# Recognition of holo-[acyl-carrier-protein] synthase by a nanobody

The starting design was a 115-residue nanobody that lay with its CDR2 loop against strands of its target, an actinomycete holo-[acyl-carrier-protein] synthase. All structures and binding effects described here were computed, not measured.

Target sequence: MAIRVGVDVVHISRMRRLLDQQPGLRTELFTSGERRTCGERRNGVGRLAARFAAKEAVLKAFGTGIGPRMRWIDVEIVTGALGRPSVQLYGEVAAVSARRGTQEIDVSLSHTGDVAVANAVVVTSPPDRPGEEEPSCCSS

Starting nanobody: EVQLVESGGGLVQAGESLRLSCAASGSSLPINTMGWYRQPPGKQREGVAAITSGGLKAYAESVKGRFAISKANAKNTVYLQMNSLRPEDTAVYYCKVRIGRRSYWGQGTQVTVSS

Predicted starting complex, target first:
Amino acid sequence: MAIRVGVDVVHISRMRRLLDQQPGLRTELFTSGERRTCGERRNGVGRLAARFAAKEAVLKAFGTGIGPRMRWIDVEIVTGALGRPSVQLYGEVAAVSARRGTQEIDVSLSHTGDVAVANAVVVTSPPDRPGEEEPSCCSS
Amino acid sequence: EVQLVESGGGLVQAGESLRLSCAASGSSLPINTMGWYRQPPGKQREGVAAITSGGLKAYAESVKGRFAISKANAKNTVYLQMNSLRPEDTAVYYCKVRIGRRSYWGQGTQVTVSS
């Protein structure tokens, strides 16, 4: 069993400028669920920046960063009833996670002033034969 | 002796829903991952959804937003809620559990979606 950690920090003003300058960037970086939860207005950019930091932190904890065939929307930060974040995975990120025997991903997010921060903890327990008995959810 | 009992398959029309369940028994060790795989007619088995002991959920792109995986830890049971079914979802669905470093497969349950 291995424990990996990632952290990321995002300037909210920088995120705001990028989102304002690139109309398609919101849909590239965030799922529709994340956009609904955080809101589409300027006062929601802090929450979006924190979620982007969380995606980065998760990928850093995997040790991959954003890799080939991975999309930012393959990591979704889902907000529960009491506001507690959780992670759902899709696509190539889900495939990588399955091959590594990922058992748990936990994240914590916060933002204040111009700073958004997120931490991620990834716990893995590799199978006997990586990739052979753990079919990817995203492979056909 | 690990045993997996799958249920919930059947014949439905496109747009309808089914709920699969898989109960695992015969092990004193904790289950690491429970998941669903499917084999469409004439094709290779492919992953559909998985849920881990820590509650991490993962889905194939083709079922995102339509299928939901869940578990009942006290019963060592995994569920797959399949909504908005399409003819291309027709397959034998297999439960898979990982216990320790070993994986175990169910016998499969047929899901057929008619147009």

Numbering runs sequentially along each chain and follows no antibody scheme. In CDR2, Lys57 and Tyr59 made backbone hydrogen bonds with target Leu89, while Leu56 rested against target Leu89, Thr102 and Ile105. Binder Thr33, Thr52, Ser53 and Gly54 hydrogen-bonded to target Gln103. From CDR3, Arg98 and Arg101 reached the target loop spanning Ser125 to Asp128. This nanobody was the first working design, meaning the best so far and the parent of the next mutant.

## Thr52Ile and Arg98Asn

The predicted effect of Thr52Ile with Arg98Asn was much weaker binding. Thr52 had hydrogen-bonded to the backbone of target Gln103, and Arg98 to target Ser125 and Pro126. The mutant could not be placed reliably. Isoleucine lacks a hydroxyl and asparagine lacks arginine's reach, so either mutation may have removed an anchor.

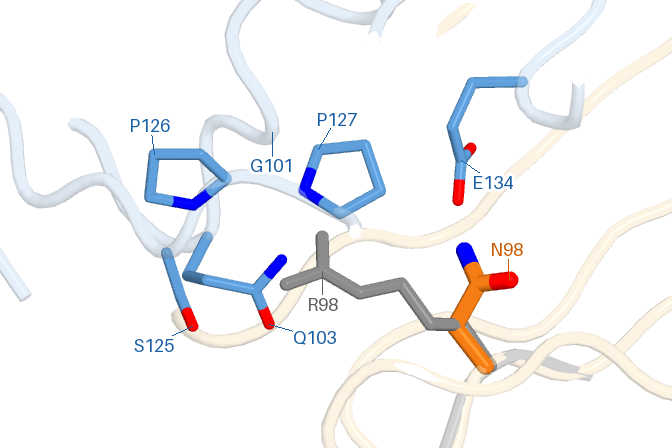
Arg98Asn laid onto the earlier pose near target Ser125, Pro126 and Pro127, with the old side chain gray, the new one orange and target residues blue. These views use one predicted model apiece and draw its polar contacts as dashes; the description keeps to bonds found in a majority of the models.

## Leu56Val and Lys57Asp

With Leu56Val and Lys57Asp, the target was expected to be held far more weakly. No dependable binding geometry emerged. Valine may have fallen short of target Leu89 and Ile105, while aspartate, a poor strand former, may have disturbed the backbone pairing with target Leu89.

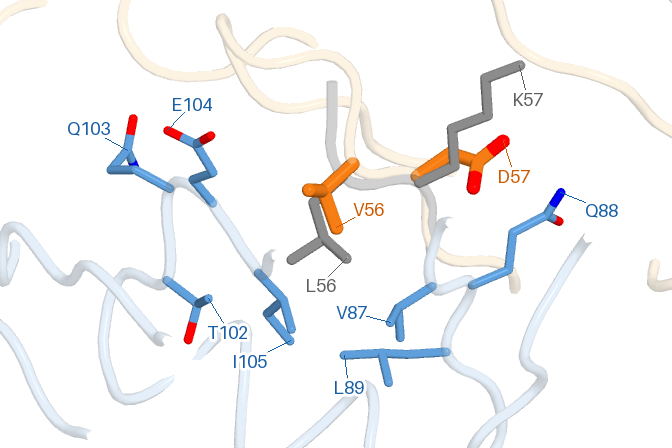
Leu56Val and Lys57Asp laid onto the earlier pose beside target Gln88, Leu89, Thr102 and Ile105.

## Thr52Val and Arg102Thr

Relative to the working design, Thr52Val with Arg102Thr greatly lowered the computed affinity. The mutant's position was uncertain. Valine preserves threonine's shape but cannot make its side-chain hydrogen bond to target Gln103. Binder Arg102 had only grazed target Asp128, although losing its charge could also have mattered.

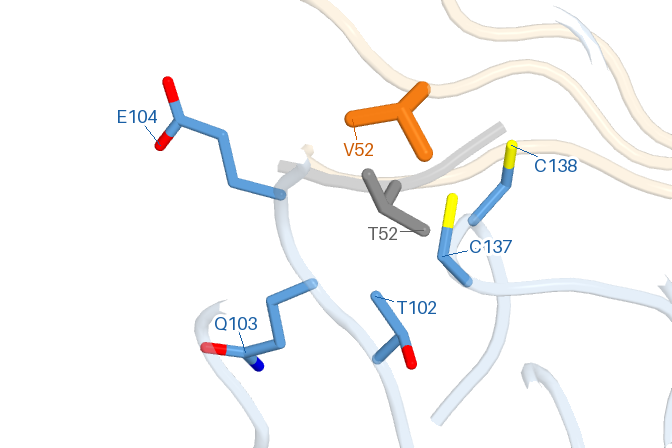
Thr52Val beside target Thr102, Gln103 and Glu104.

## Gly54Arg and Arg101Lys

In this binder, Gly54Arg with Arg101Lys boosted predicted binding. Position 54 exchanged a backbone hydrogen bond with target Gln103 for packing against target Glu104, plausibly a suitable neighbor for a positive side chain. Lys101 preserved the salt bridge to target Asp128.

Elsewhere, binder Tyr59 and Lys64 gained hydrogen bonds to the backbones of target Gly91 and Ile73, respectively, and binder Ser53 lost its bond to Gln103. The mutations' separate contributions were unknown, and both entered the working design.

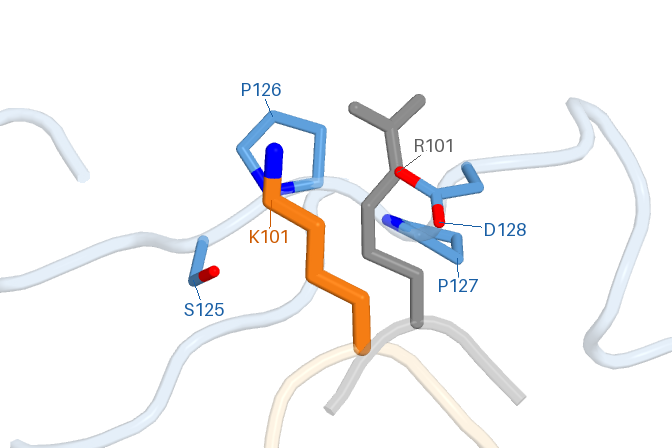
Arg101Lys beside target Pro127 and Asp128.

## Thr52Ser and Leu56Phe

The modelled effect of Thr52Ser with Leu56Phe on binding was strongly negative. Thr52 had bonded to target Gln103, and Leu56 had lain against target Val87, Leu89, Thr102 and Ile105. Serine retains a hydroxyl and phenylalanine remains nonpolar, so without a trustworthy structure the loss had no clear explanation.

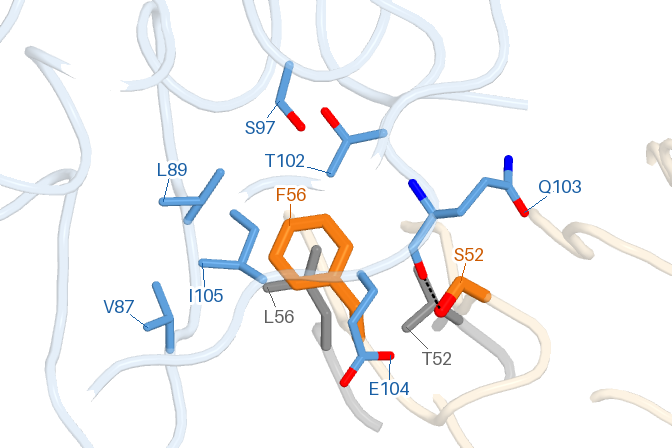
Leu56Phe and Thr52Ser near target Val87, Leu89, Gln103 and Ile105.

## Leu56Ile and Arg98Phe

Binding was predicted to become far weaker with Leu56Ile and Arg98Phe. The mutant found no convincing placement. A phenylalanine side chain cannot reproduce the hydrogen bonds from Arg98 to the backbone of target Ser125 and Pro126. Isoleucine, which branches nearer the backbone than leucine, may also have fitted poorly against target Leu89.

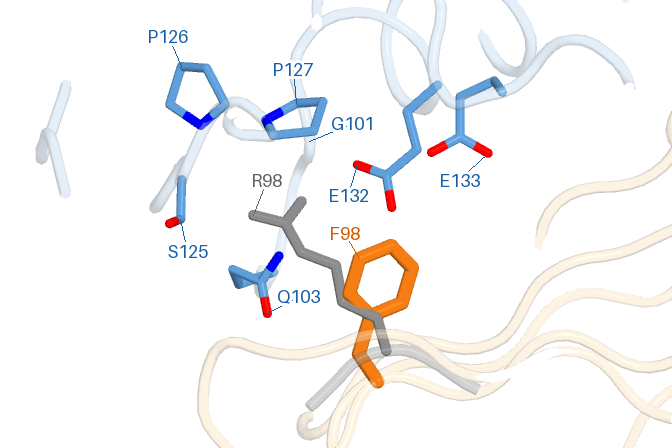
Arg98Phe laid onto the earlier pose near target Ser125, Pro126 and Pro127.

## Ser53Arg and Leu56Phe

Adopting Ser53Arg and Leu56Phe was expected to loosen the hold on the target. Ser53 had lacked a stable contact, whereas Arg53 bonded through its backbone to target Glu104. Phe56 touched the same target residues as leucine had, and binder Tyr37 gained a hydrogen bond to the backbone of target Glu133. These contacts did not account for the decline.

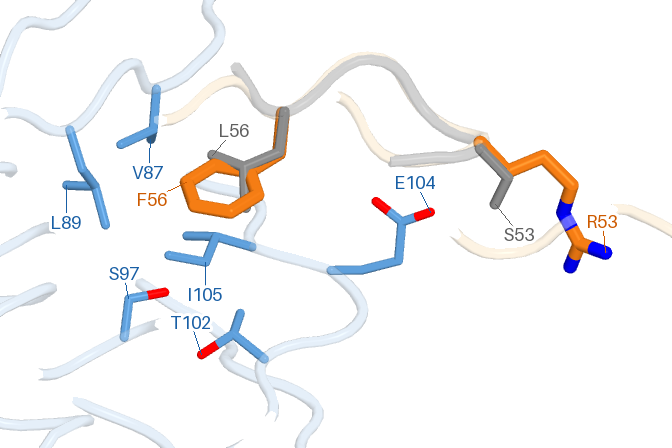
Leu56Phe and Ser53Arg near target Leu89, Glu104 and Ile105.

## Thr33Val and Leu56Phe

Compared with the working design, the mutant carrying Thr33Val and Leu56Phe had much lower predicted affinity. Thr33, in CDR1, had only brushed target Gln103, while Leu56 had occupied the nonpolar patch around target Leu89. The new complex was too uncertain to show what either replacement did.

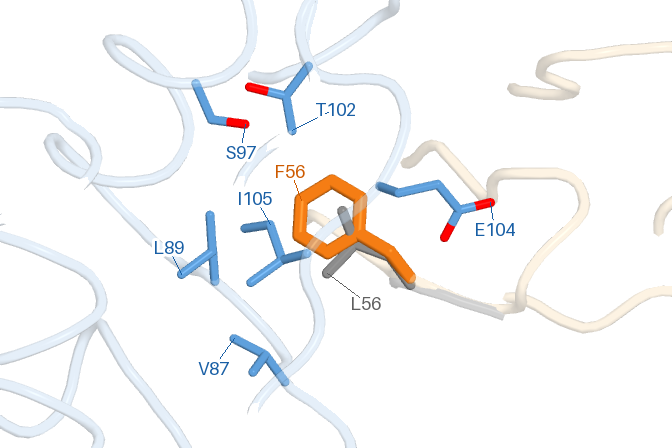
Leu56Phe among target Val87, Leu89, Thr102 and Ile105.

## Asn32Arg and Leu56Phe

Asn32Arg with Leu56Phe sharply reduced modelled binding. Asn32, also in CDR1, had made only glancing contact with target Gln103. Both mutations added bulk, which may have been hard to accommodate, but no reliable structure was available to support that reading.

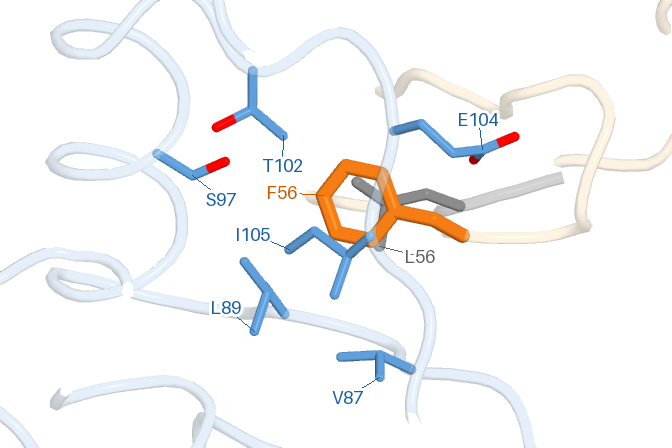
Leu56Phe near target Val87, Leu89, Glu104 and Ile105.

## Thr33Ser and Thr52Trp

Thr33Ser with Thr52Trp had a large negative effect on computed binding. The mutant's orientation was unresolved. Thr33 had little contact to lose, but tryptophan replaced the small, hydroxyl-bearing Thr52 against target Gln103. Crowding or a lost hydrogen bond was therefore plausible.

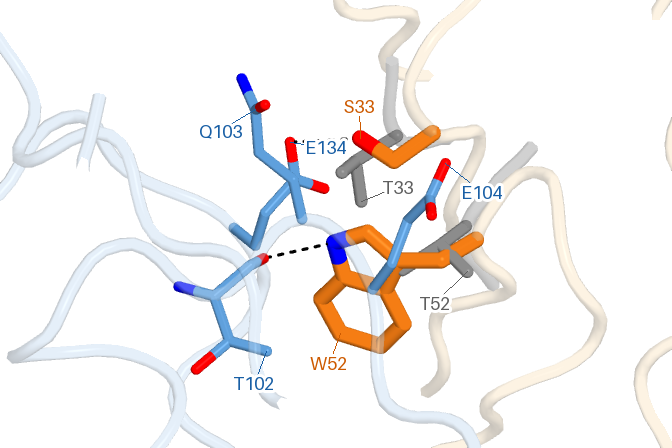
Thr52Trp and Thr33Ser beside target Thr102, Gln103 and Glu104.

## Ala50Ile and Leu56Phe

The predicted result of Ala50Ile with Leu56Phe was stronger binding. Position 50 made no lasting target contact before or after. Phe56 kept leucine's partners and added target Glu104. Binder Arg54 gained a salt bridge to target Asp106, Lys57 a backbone hydrogen bond with target Val87, and Glu61 a bond to the backbone of target Gly91. Binder Tyr59 lost its bond to Gly91, and Thr52 left target Gln103.

Phe56 had fared poorly with other partners, so Ile50 may have helped indirectly, perhaps by supporting CDR2, although it was not tested alone. Both mutations joined the working design.

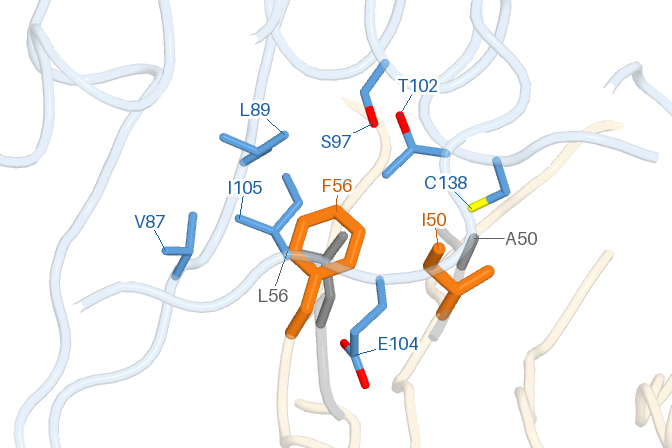
Leu56Phe and Ala50Ile with target Val87, Leu89, Glu104 and Ile105.

## Phe56Asp and Lys96Asn

With Phe56Asp and Lys96Asn, the nanobody was expected to hold the target much less tightly. Asp56 hydrogen-bonded to the backbone of target Val87, but lost packing on target Leu89 and Thr102 and brought a negative charge near target Glu104. Such a site would probably disfavor a carboxylate. The binder shifted, and its Thr52 and Ser53 lost hydrogen bonds to Glu104. Neither residue at position 96 engaged the target consistently.

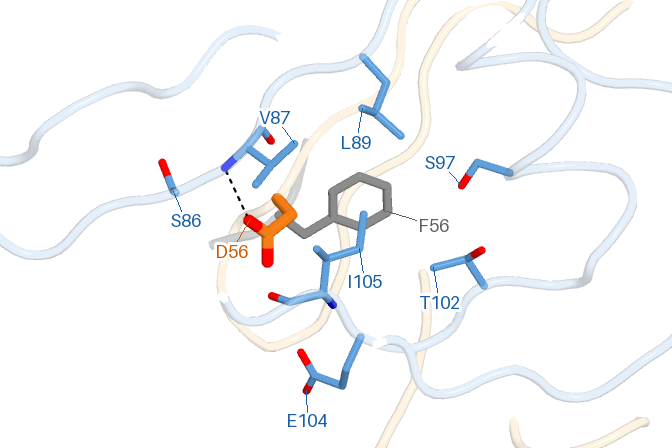
Phe56Asp among target Val87, Leu89, Glu104 and Ile105.

## Tyr59Trp and Lys96Gln

Tyr59Trp with Lys96Gln left the computed affinity far below that of the working design. Trp59 retained the backbone bond to target Leu89 and the packing on target Tyr90, position 96 still lacked a regular partner, and binder Thr33 gained a bond to the backbone of target Gln103. The contacts left this large loss unexplained.

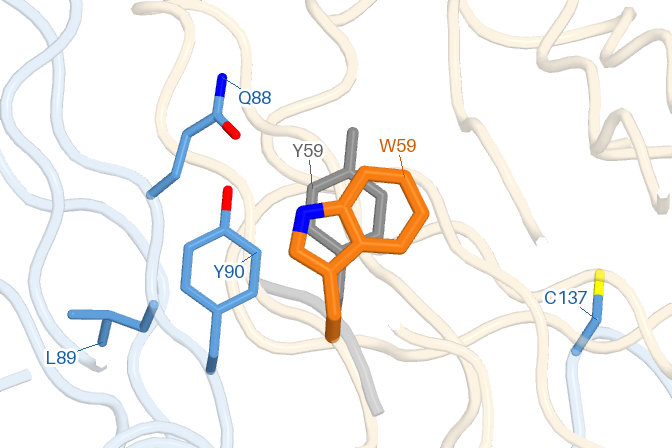
Tyr59Trp beside target Gln88, Leu89 and Tyr90.

## Lys57Ile and Arg98His

In this binder, Lys57Ile with Arg98His greatly reduced predicted binding. Lys57 had paired with the backbone of target Val87 and Leu89 and lain against Gln88. Arg98 had bonded to target Gln103 and formed a salt bridge with Asp128. No credible complex resulted, but histidine, shorter and mostly neutral, was unlikely to sustain that bridge.

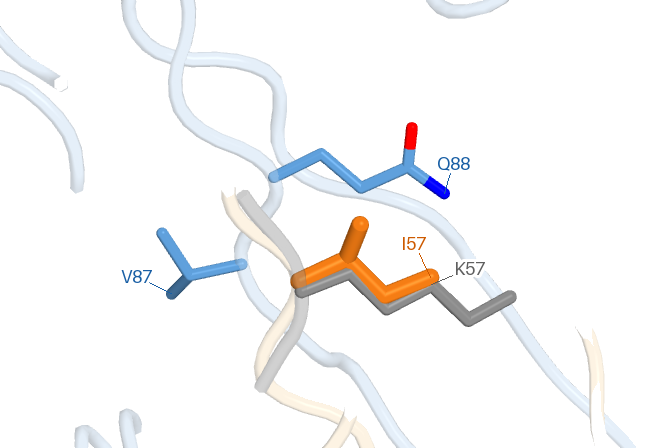
Lys57Ile beside target Val87 and Gln88.

## Phe56Leu and Lys57Arg

The computed effect of Phe56Leu with Lys57Arg on binding was strongly unfavorable. Leucine still touched target Val87, Leu89 and Ile105, but no longer Thr102 or Glu104. Arg57 kept the backbone bond with target Leu89 while losing the one with Val87 and the packing on Gln88. New contacts elsewhere, including binder Arg98 with target Ser125, apparently did not compensate for the looser CDR2 fit.

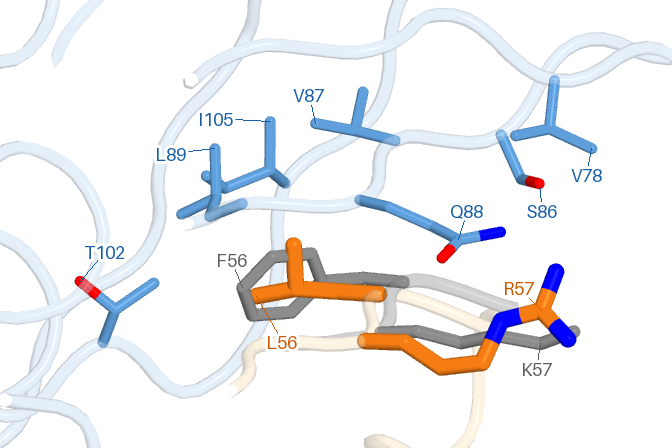
Phe56Leu and Lys57Arg near target Val87, Gln88, Leu89 and Ile105.

## Thr33Val and Thr52Ser

Binding was predicted to become much stronger with Thr33Val and Thr52Ser. Val33 packed against target Gln103, which threonine had only skimmed, and Ser52 kept the hydrogen bond and packing with target Glu104. The binder shifted, its Arg98 gaining a bond to the backbone of target Pro126 and its Ser53 losing one to Glu104.

Each mutation had earlier appeared in a mutant predicted to be far weaker, suggesting that their value depended on each other or on the remodelled CDR2. Both were carried into the working design.

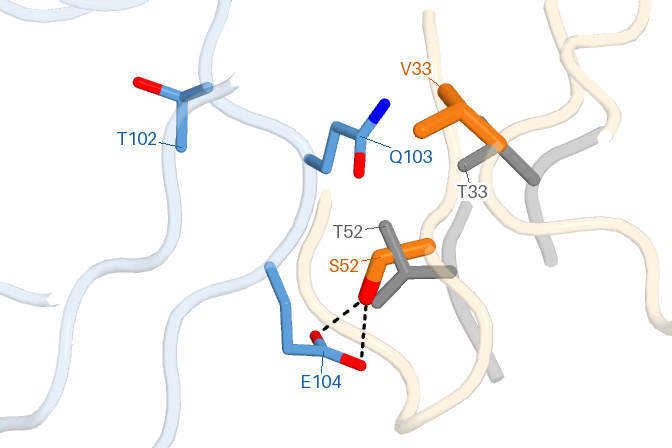
Thr52Ser and Thr33Val beside target Thr102, Gln103 and Glu104.

## Ser53Gly and Arg98Thr

Introducing Ser53Gly and Arg98Thr was expected to weaken the hold on the target. Position 53 stayed in marginal contact with target Glu104. Thr98 merely grazed target Gln103, giving up arginine's hydrogen bonds to target Ser125 and Pro126 and its salt bridge to Asp128, and the binder moved. Release of that loop was a plausible cause, though glycine's flexibility may have contributed.

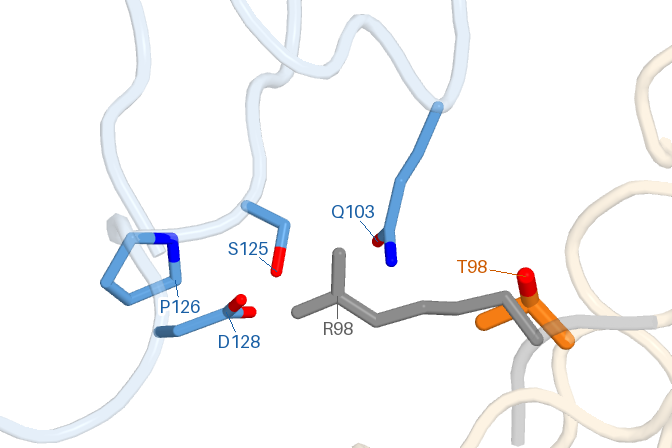
Arg98Thr near target Gln103, Ser125, Pro126 and Asp128.

## The final design

The best design carried Thr33Val, Ala50Ile, Thr52Ser, Gly54Arg, Leu56Phe and Arg101Lys. It was predicted to bind far better than the starting nanobody, and its interface was modelled with confidence.

Final nanobody: EVQLVESGGGLVQAGESLRLSCAASGSSLPINVMGWYRQPPGKQREGVAIISSRGFKAYAESVKGRFAISKANAKNTVYLQMNSLRPEDTAVYYCKVRIGKRSYWGQGTQVTVSS

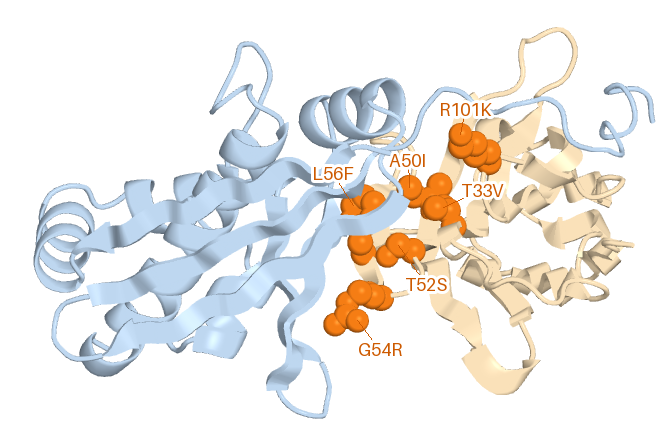
The whole final complex, with the target pale blue, the binder pale orange and side chains that differ from the start as orange spheres.

## What the target favors

The predictions favored a CDR2 paired backbone to backbone with target Val87 and Leu89, through binder Lys57 and Tyr59, whose side chains lay on target Gln88 and Tyr90. Position 56 suited a large nonpolar side chain over target Val87, Leu89 and Ile105, although phenylalanine was favored only in designs containing Ile50.

Along the target strand from Gln103 to Asp106, the preferred binder offered a small nonpolar Val33 to Gln103, a small hydroxyl-bearing Ser52 to Glu104, and a long, positive Arg54 to Asp106. In CDR3, Arg98 hydrogen-bonded to target Ser125 and Pro126 and, with binder Lys96, answered the charge of target Asp128.

The predictions disfavored mutants with aspartate at binder position 56 or 57, valine or isoleucine at 56, no hydroxyl at 52, tryptophan at 59, or any tested replacement of Lys57 or Arg98. Because every mutant carried two mutations, these preferences remain inferences, and a side chain is best judged together with its neighbors.